# A helical minibinder at the surface of a Y3-like domain

## The starting interface

The starting design is a helical minibinder of 93 residues that lies mainly against the strands of its target, the glycan binding protein Y3-like domain-containing protein of Coprinopsis marcescibilis.

Target sequence: MFKGTLTAVLTIAVLVANVSAQDWDVGCIDTGVSANCFDFIDSFCGSIGGITVRPLDNVARCFNLDSKVKCDFTAWFDTPGNSTKSAEPSVESCKQLLGIASKLCPMGGFGHITGERGFQYLVDPNLGSCGSDEANGNPS

Starting design: MKISDLSEEKRKELLEEMLLILERLFMYAKKSSDISDEELEKVKEDLIEAFKNGSFERIYEIINEFFERVPQTRDVRIYIYAFKFLLGQYENQ

In silico complex, binder last:
Amino acid sequence: MFKGTLTAVLTIAVLVANVSAQDWDVGCIDTGVSANCFDFIDSFCGSIGGITVRPLDNVARCFNLDSKVKCDFTAWFDTPGNSTKSAEPSVESCKQLLGIASKLCPMGGFGHITGERGFQYLVDPNLGSCGSDEANGNPS
Amino acid sequence: MKISDLSEEKRKELLEEMLLILERLFMYAKKSSDISDEELEKVKEDLIEAFKNGSFERIYEIINEFFERVPQTRDVRIYIYAFKFLLGQYENQ
């Protein structure tokens, strides 16, 4: 598991004073294949914006990288205990975390932005093609 | 690090969260295979035993063996990874 801090820097005239930091945690997947799923992150994260997810449920998408490899993406609502409140994933946190995971983890990774309890994000390259049995939605 | 190095409060928290993820994992494994409730109960008992014995390594061995025995559908993979990530958060404290 890798930990780190994200720092946001504003570039407008007022931002002389504004730097923010967010911690993150990512664990790398140790099975599957190595592949670069980075180019699908914006499509995945955009496609789940506005979706309400129940506690411990997930929303997932699949993208075909080429004729042999697919990229599975998931947003999982990891809420402590038996919470009954549903939530929407943050598109911004989705993009930030999956960018980190894709960079650090050649076989994919799973993690979250710390301090934003709830959603964990997964990128998982695997052999095969996106199919009906493995997809909740298949933008490609 | 060992599970016994965690405070009693942290161990209870980890076990509770572990069992919640496991319930979801088993639900999806049953949907995609003919694995029996008896087999699933045995896996759960082995995991609880490994937890009480304080071994993260043994817990990983049990869950990896389980993963190899069932169809590795997307939902099964999600909850296997969620389970391992949970353990890693406590193991690396």

Every structure here is computed, and each verdict on binding is a prediction drawn from a modelled interface rather than a measurement.

Helix 1 of the binder places Leu20 against the target's Gly81 and Ile21 against its Trp76, while binder Arg24 forms a salt bridge with target Asp57. Helix 4 presents Arg74, Asp75 and Arg77 to a polar region of the target, then Ile78, Tyr79, Tyr81, Ala82 and Phe85 to a surface that includes the target's Trp76, Phe110 and Leu122.

Each design makes one swap in the binder and is compared with the parent sequence, the best design up to that point. A swap is carried forward only if it is predicted to improve binding.

## Along helices 1 and 4

The first swap, p.Ile21Thr, replaces the helix 1 residue resting on the target's Trp76. According to the structural model, it decreases binding. Threonine only grazes the indole ring, and being smaller and more polar, it probably buries less hydrophobic surface.

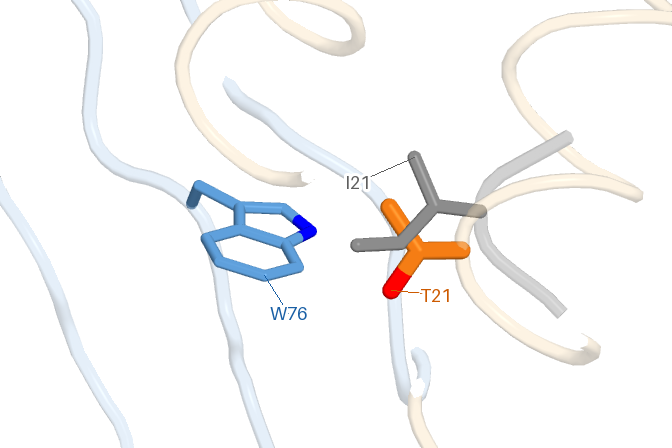
The p.Ile21Thr site beside target Trp76, with the old side chain gray, the new one orange and target residues blue. In every panel, a dashed line is a polar contact in that particular model; the text follows the consensus of the predictions, so the two can differ.

In helix 4, p.Phe85Glu replaces a ring lying across the target's Met1, Asp25 to Gly27, Phe110 to His112 and Gln120. The likely result is worse binding. The pose shifts, and glutamate retains only the contact with Phe110. A flat ring presumably covers this glycine-containing patch better than a flexible, charged chain does.

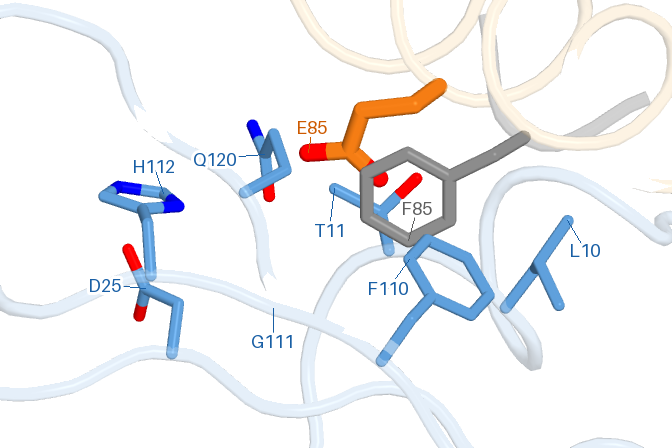
The p.Phe85Glu site with target Asp25, Phe110, His112 and Gln120.

The swap p.Arg77Ala truncates a helix 4 side chain that forms salt bridges with the target's Asp72 and Asp124, close to the like charge of its Lys70. It greatly weakens predicted binding. The variant has no reliable docked position, suggesting that the ion pairs matter more than any repulsion from the lysine.

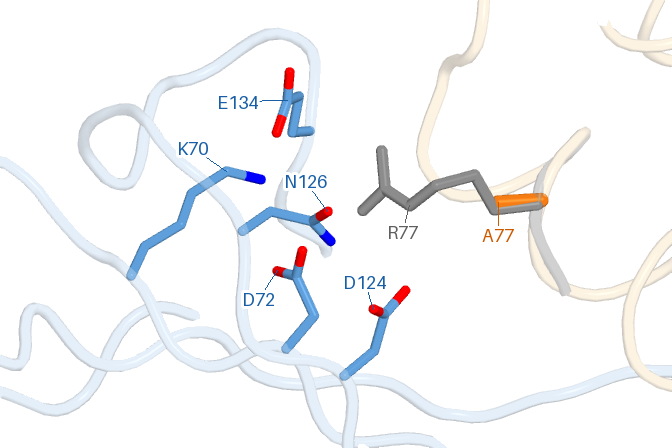
The p.Arg77Ala variant laid onto its parent's pose, with target Lys70, Asp72 and Asp124.

Nearby, p.Asp75Asn alters a residue that hydrogen bonds to the target's Asn58. Set against the parent sequence, its predicted affinity comes out ahead. Asparagine keeps that bond and adds one to target Asn138. Binder Arg77 gains a salt bridge with target Asp133, although binder Arg74 loses a backbone hydrogen bond to target Glu134. A neutral amide probably suits this acidic neighbourhood better than a carboxylate. This design becomes the parent sequence.

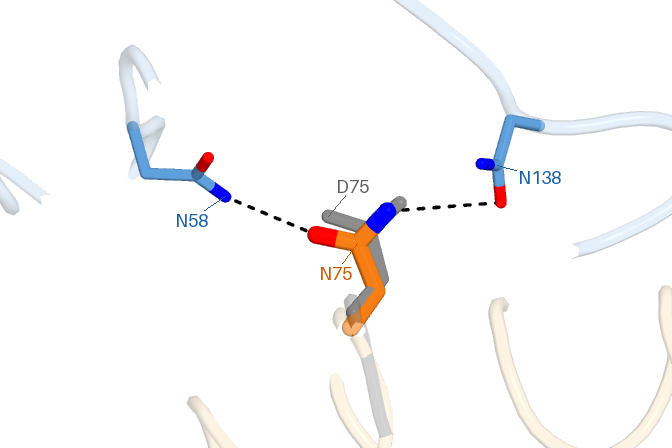
The p.Asp75Asn site with target Asn58 and Asn138.

The swap p.Phe85Leu puts an aliphatic side chain in place of the ring covering the target's Asp25 to Gly27, Phe110 to His112 and Gln120. With it, predicted affinity falls sharply. In a shifted pose, leucine touches the target's Trp76, Phe110 and Gln120 but leaves the rest of the patch. Since neither leucine nor glutamate reproduces the ring's coverage, shape appears to matter here.

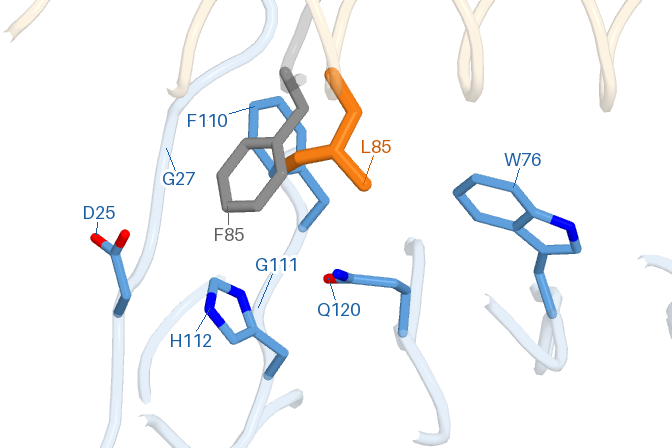
The p.Phe85Leu site with target Gly27, Trp76, Phe110 and Gln120.

With p.Arg77Gln, a neutral polar residue replaces the arginine now paired with the target's Asp72, Asp124 and Asp133. According to the model, binding decreases greatly. As with alanine, no dependable pose emerges. The aspartates seem to need arginine's charge, its reach, or both.

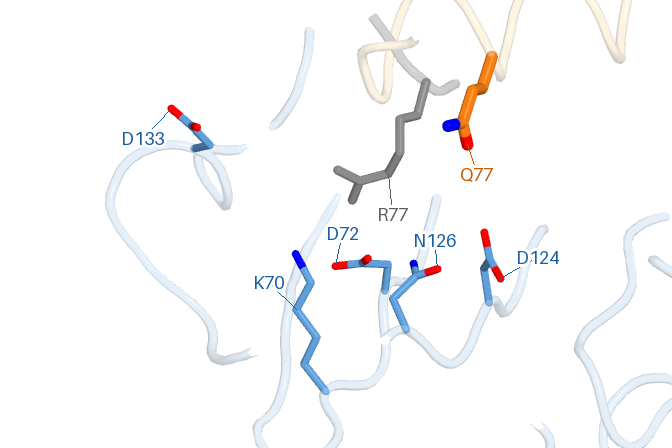
The p.Arg77Gln site with target Asp72, Asp124 and Asp133.

## Around the flanks of helix 4

In the loop before helix 4, p.Thr73Asn changes a residue that just brushes the target's Asp133 and Glu134. In short, binding is likely worse. Asparagine keeps a faint contact with Asp133 alone, a difference too small to explain the result.

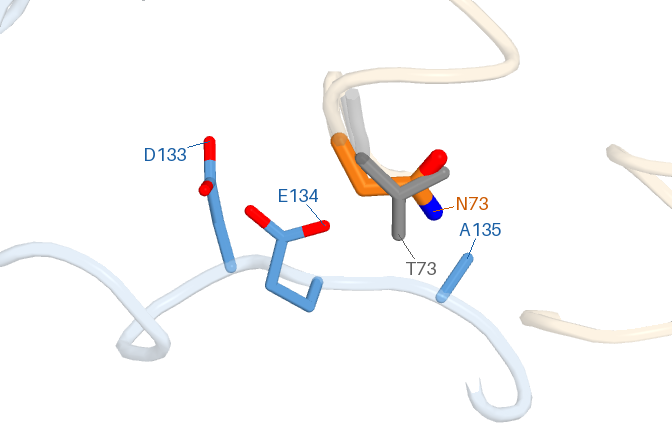
The p.Thr73Asn site with target Asp133, Glu134 and Ala135.

The swap p.Lys84Arg affects a helix 4 residue with no persistent target contact. It leaves predicted binding essentially unchanged. Arginine barely reaches the target's Asp30. Elsewhere, binder Gln89 gains a hydrogen bond to target Asp25, while binder Tyr81 loses contact with target Phe110. This peripheral position seems to accept either basic residue, and the parent's lysine stays.

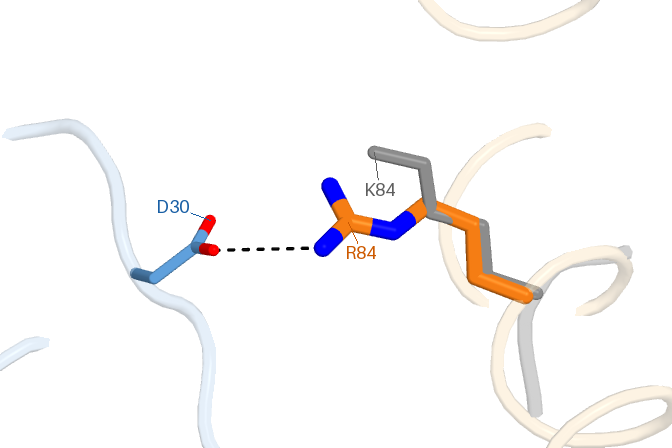
The p.Lys84Arg site with target Asp30.

Early in helix 4, p.Arg74Tyr replaces an arginine that rests against the target's Ala60. The variant's predicted affinity comes out far behind the parent's. It cannot be placed confidently on the target. The contact with Ala60 hardly accounts for so large an effect, but a rigid, neutral ring may be poorly suited to the surrounding acidic surface.

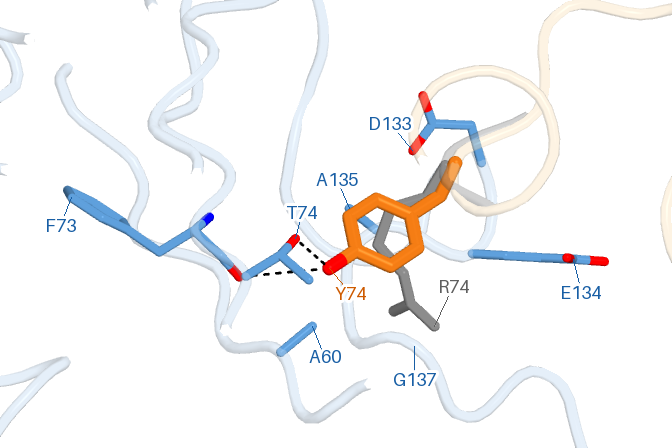
The p.Arg74Tyr site with target Ala60, Asp133 and Glu134.

## The periphery of the binding face

In helix 1, p.Tyr28Asn removes a ring that lies against the target's Pro139 in the parent sequence. Predicted affinity drops steeply. Asparagine makes no lasting target contact, and the pose moves. Aromatic rings pack favorably against proline, so this contact may help hold the binder's orientation.

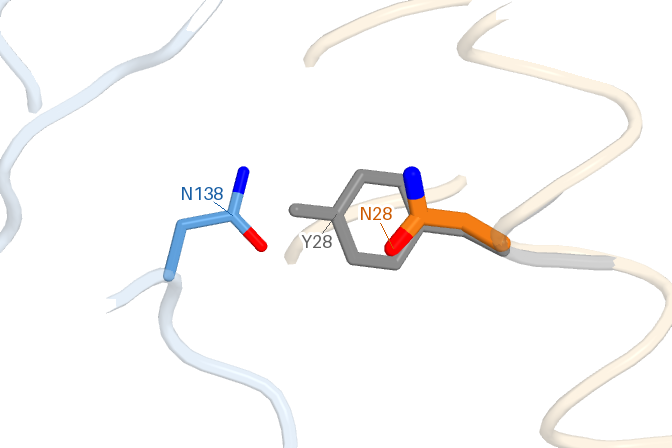
The p.Tyr28Asn site near target Asn138, with the parent binder laid onto the variant's pose.

Next door, p.Met27Lys changes a residue that does not regularly touch the target. The structural model indicates decreased binding. Lysine makes no regular contact either, but the salt bridge from binder Arg77 to target Asp133 disappears. The effect is presumably indirect, and the contacts do not reveal its route.

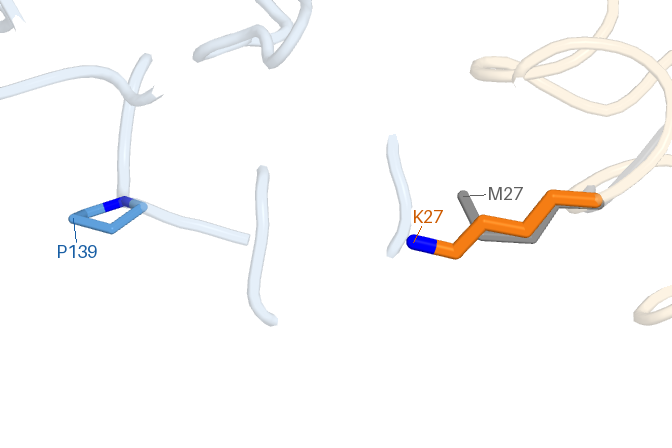
The p.Met27Lys site near target Pro139.

Late in helix 4, p.Gln89Tyr replaces a residue that skims the target's Asp25 and His112. The forecast is worse binding. Tyrosine finds no stable partner, so its bulk apparently adds no useful packing. Binder Arg74 also leaves target Ala60, and a new salt bridge between binder Glu17 and target Arg117 evidently does not compensate.

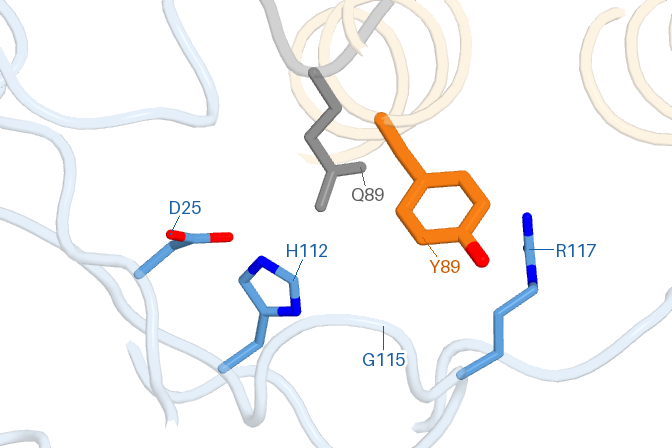
The p.Gln89Tyr site with target Asp25, His112 and Arg117.

## Near the target's Leu56 and Trp76

The swap p.Leu20Ile exchanges isomers at a helix 1 position touching the target's Leu56 and Gly81. It leaves modelled binding about the same. Isoleucine loses Gly81 but keeps Leu56, which suggests that a hydrophobic side chain of this size is sufficient. The parent keeps leucine.

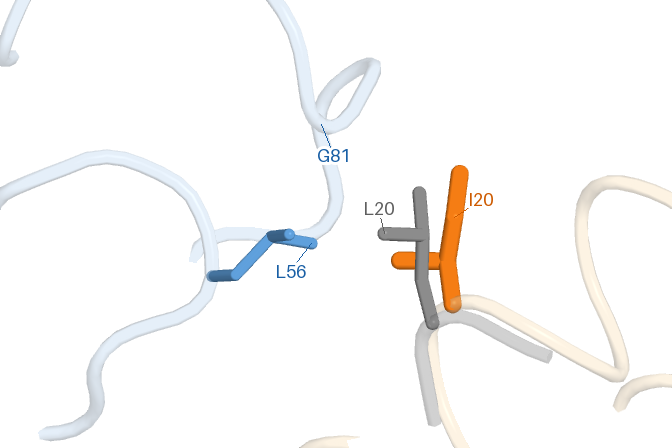
The p.Leu20Ile site with target Leu56 and Gly81.

In helix 4, p.Tyr79Phe removes the hydroxyl from a residue that packs against the target's Trp76 and hydrogen bonds to its Asn58 and Leu56 backbone. Predicted affinity comes out well behind that of the parent sequence. The ring still meets Trp76, but the hydrogen bonds vanish, as does the one from binder Arg24 to the backbone of target Pro55. The hydroxyl probably fixes the ring in place and satisfies polar groups that binding would otherwise bury unpaired.

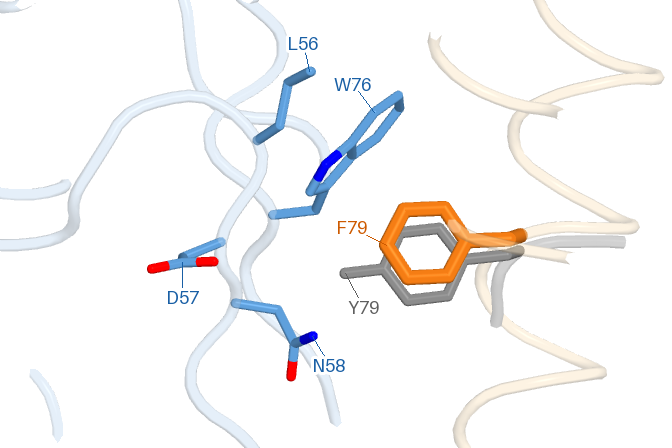
The p.Tyr79Phe site with target Leu56, Asn58 and Trp76.

## Helix 3 and the interface helices

The swap p.Phe67Gln lies in helix 3, where the phenylalanine has no sustained contact with the target. With it, predicted affinity rises. Glutamine also stays clear of the target, but the pose changes. Binder Glu17 now touches target Pro80, hydrogen bonds to the Gly81 backbone and pairs with Arg117, while binder Leu20 and Ile21 leave target Leu56 and Trp76, respectively. Altered packing within the binder may be responsible, though the contacts cannot establish this. The design becomes the parent sequence, carrying p.Asp75Asn with it.

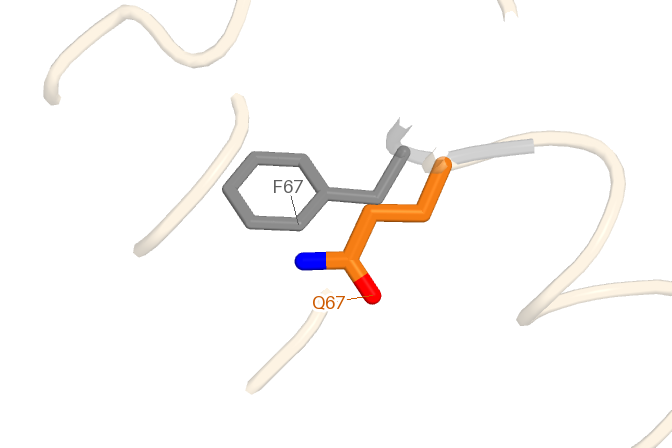
The p.Phe67Gln site, with no target residue near enough to be drawn.

Back in helix 4, p.Phe85Thr replaces the ring, which in this parent rests on just the target's His112 and Gln120. According to the model, binding decreases markedly. No convincing pose is found, consistent with a short, branched side chain being unable to span the patch.

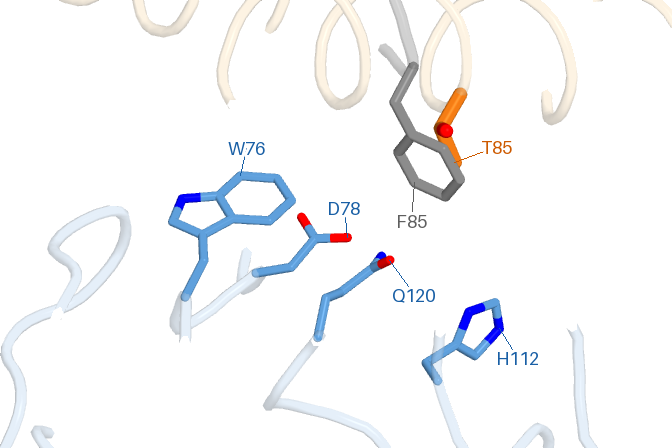
The p.Phe85Thr site with target His112 and Gln120.

The swap p.Phe85Leu recurs on this parent, again removing the ring from the target's His112 and Gln120. The likely outcome is much worse binding. Leucine touches target Phe110 and Gln120 but misses His112. Binder Ile21 regains target Trp76, whereas binder Arg74 and Ile78 lose their packing with target Asp72 and Leu122, respectively. Hydrophobicity alone appears insufficient in either background.

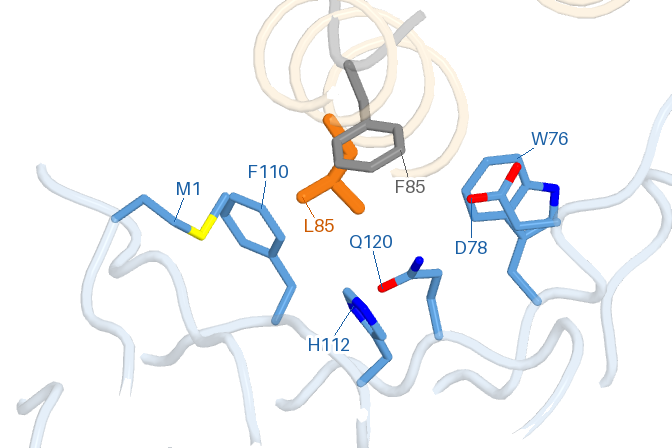
The p.Phe85Leu site with target Phe110, His112 and Gln120.

In helix 1, p.Leu20Val shortens a side chain that now touches only the target's Gly81. It strongly weakens predicted binding. Valine scarcely reaches target Leu56, and the pose shifts. Binder Glu17 leaves target Pro80 and Gly81, and gains elsewhere, including a salt bridge from binder Lys84 to target Asp30, do not make up the difference. Because isoleucine is tolerated in an earlier parent, lost size is a likelier cause than branching.

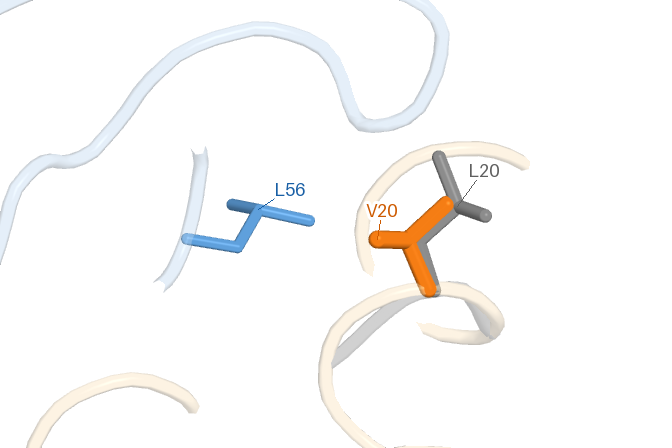
The p.Leu20Val site with target Leu56, with the parent binder laid onto the variant's pose.

One turn away, p.Glu17Arg reverses the charge of the residue engaging the target's Pro80, Gly81 and Arg117. Its predicted affinity comes out ahead of the parent's. Arginine trades those contacts for a salt bridge with target Asp78. As the pose shifts, binder Leu20 and Ile21 return to target Leu56 and Trp76, and binder Arg74 pairs with target Asp72. The new ion pair may seat helix 1 where its hydrophobic residues pack better. The swap is kept.

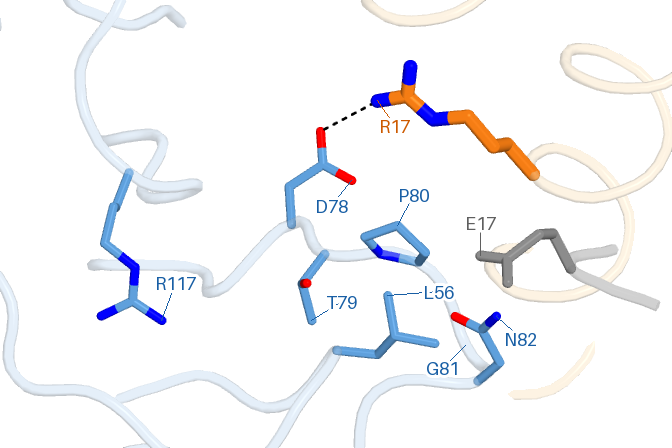
The p.Glu17Arg site with target Asp78, Pro80, Gly81 and Arg117.

## What the target asks of a binder

The best design overall combines p.Glu17Arg, p.Phe67Gln and p.Asp75Asn. Its modelled interface is confident, and it is predicted to bind far better than the starting design.

Final design: MKISDLSEEKRKELLERMLLILERLFMYAKKSSDISDEELEKVKEDLIEAFKNGSFERIYEIINEFQERVPQTRNVRIYIYAFKFLLGQYENQ

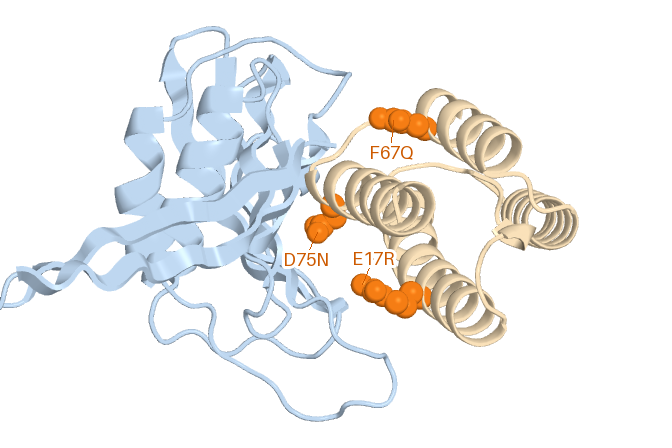
The final complex, with the target pale blue, the binder pale orange and the side chains that differ from the start as orange spheres.

On binder helix 4, the predictions favor the flat ring of Phe85 over the patch around the target's Gly27, Phe110 and His112, and Tyr79 with its hydroxyl directed at the target's Asn58 and Leu56 backbone. They favor arginine at binder positions 74 and 77, which in the final model pair with the target's Asp72 and Asp124, respectively, and a neutral amide at 75. Binder Ile78, Tyr81 and Ala82 fill out this face, but their preferences are untested.

On binder helix 1, the predictions favor arginine at 17 facing the target's Asp78, leucine or isoleucine at 20 against its Leu56, isoleucine at 21 against its Trp76, and the retention of Tyr28. Binder Arg24, also untested, pairs with target Asp57. Away from the interface, glutamine is preferred at binder position 67 and methionine at 27, for reasons the contacts leave open.

The predictions disfavor shrinking the hydrophobic contact residues, replacing the ring at 85, removing the hydroxyl at 79, and neutralizing the arginines that face the target's acidic surface.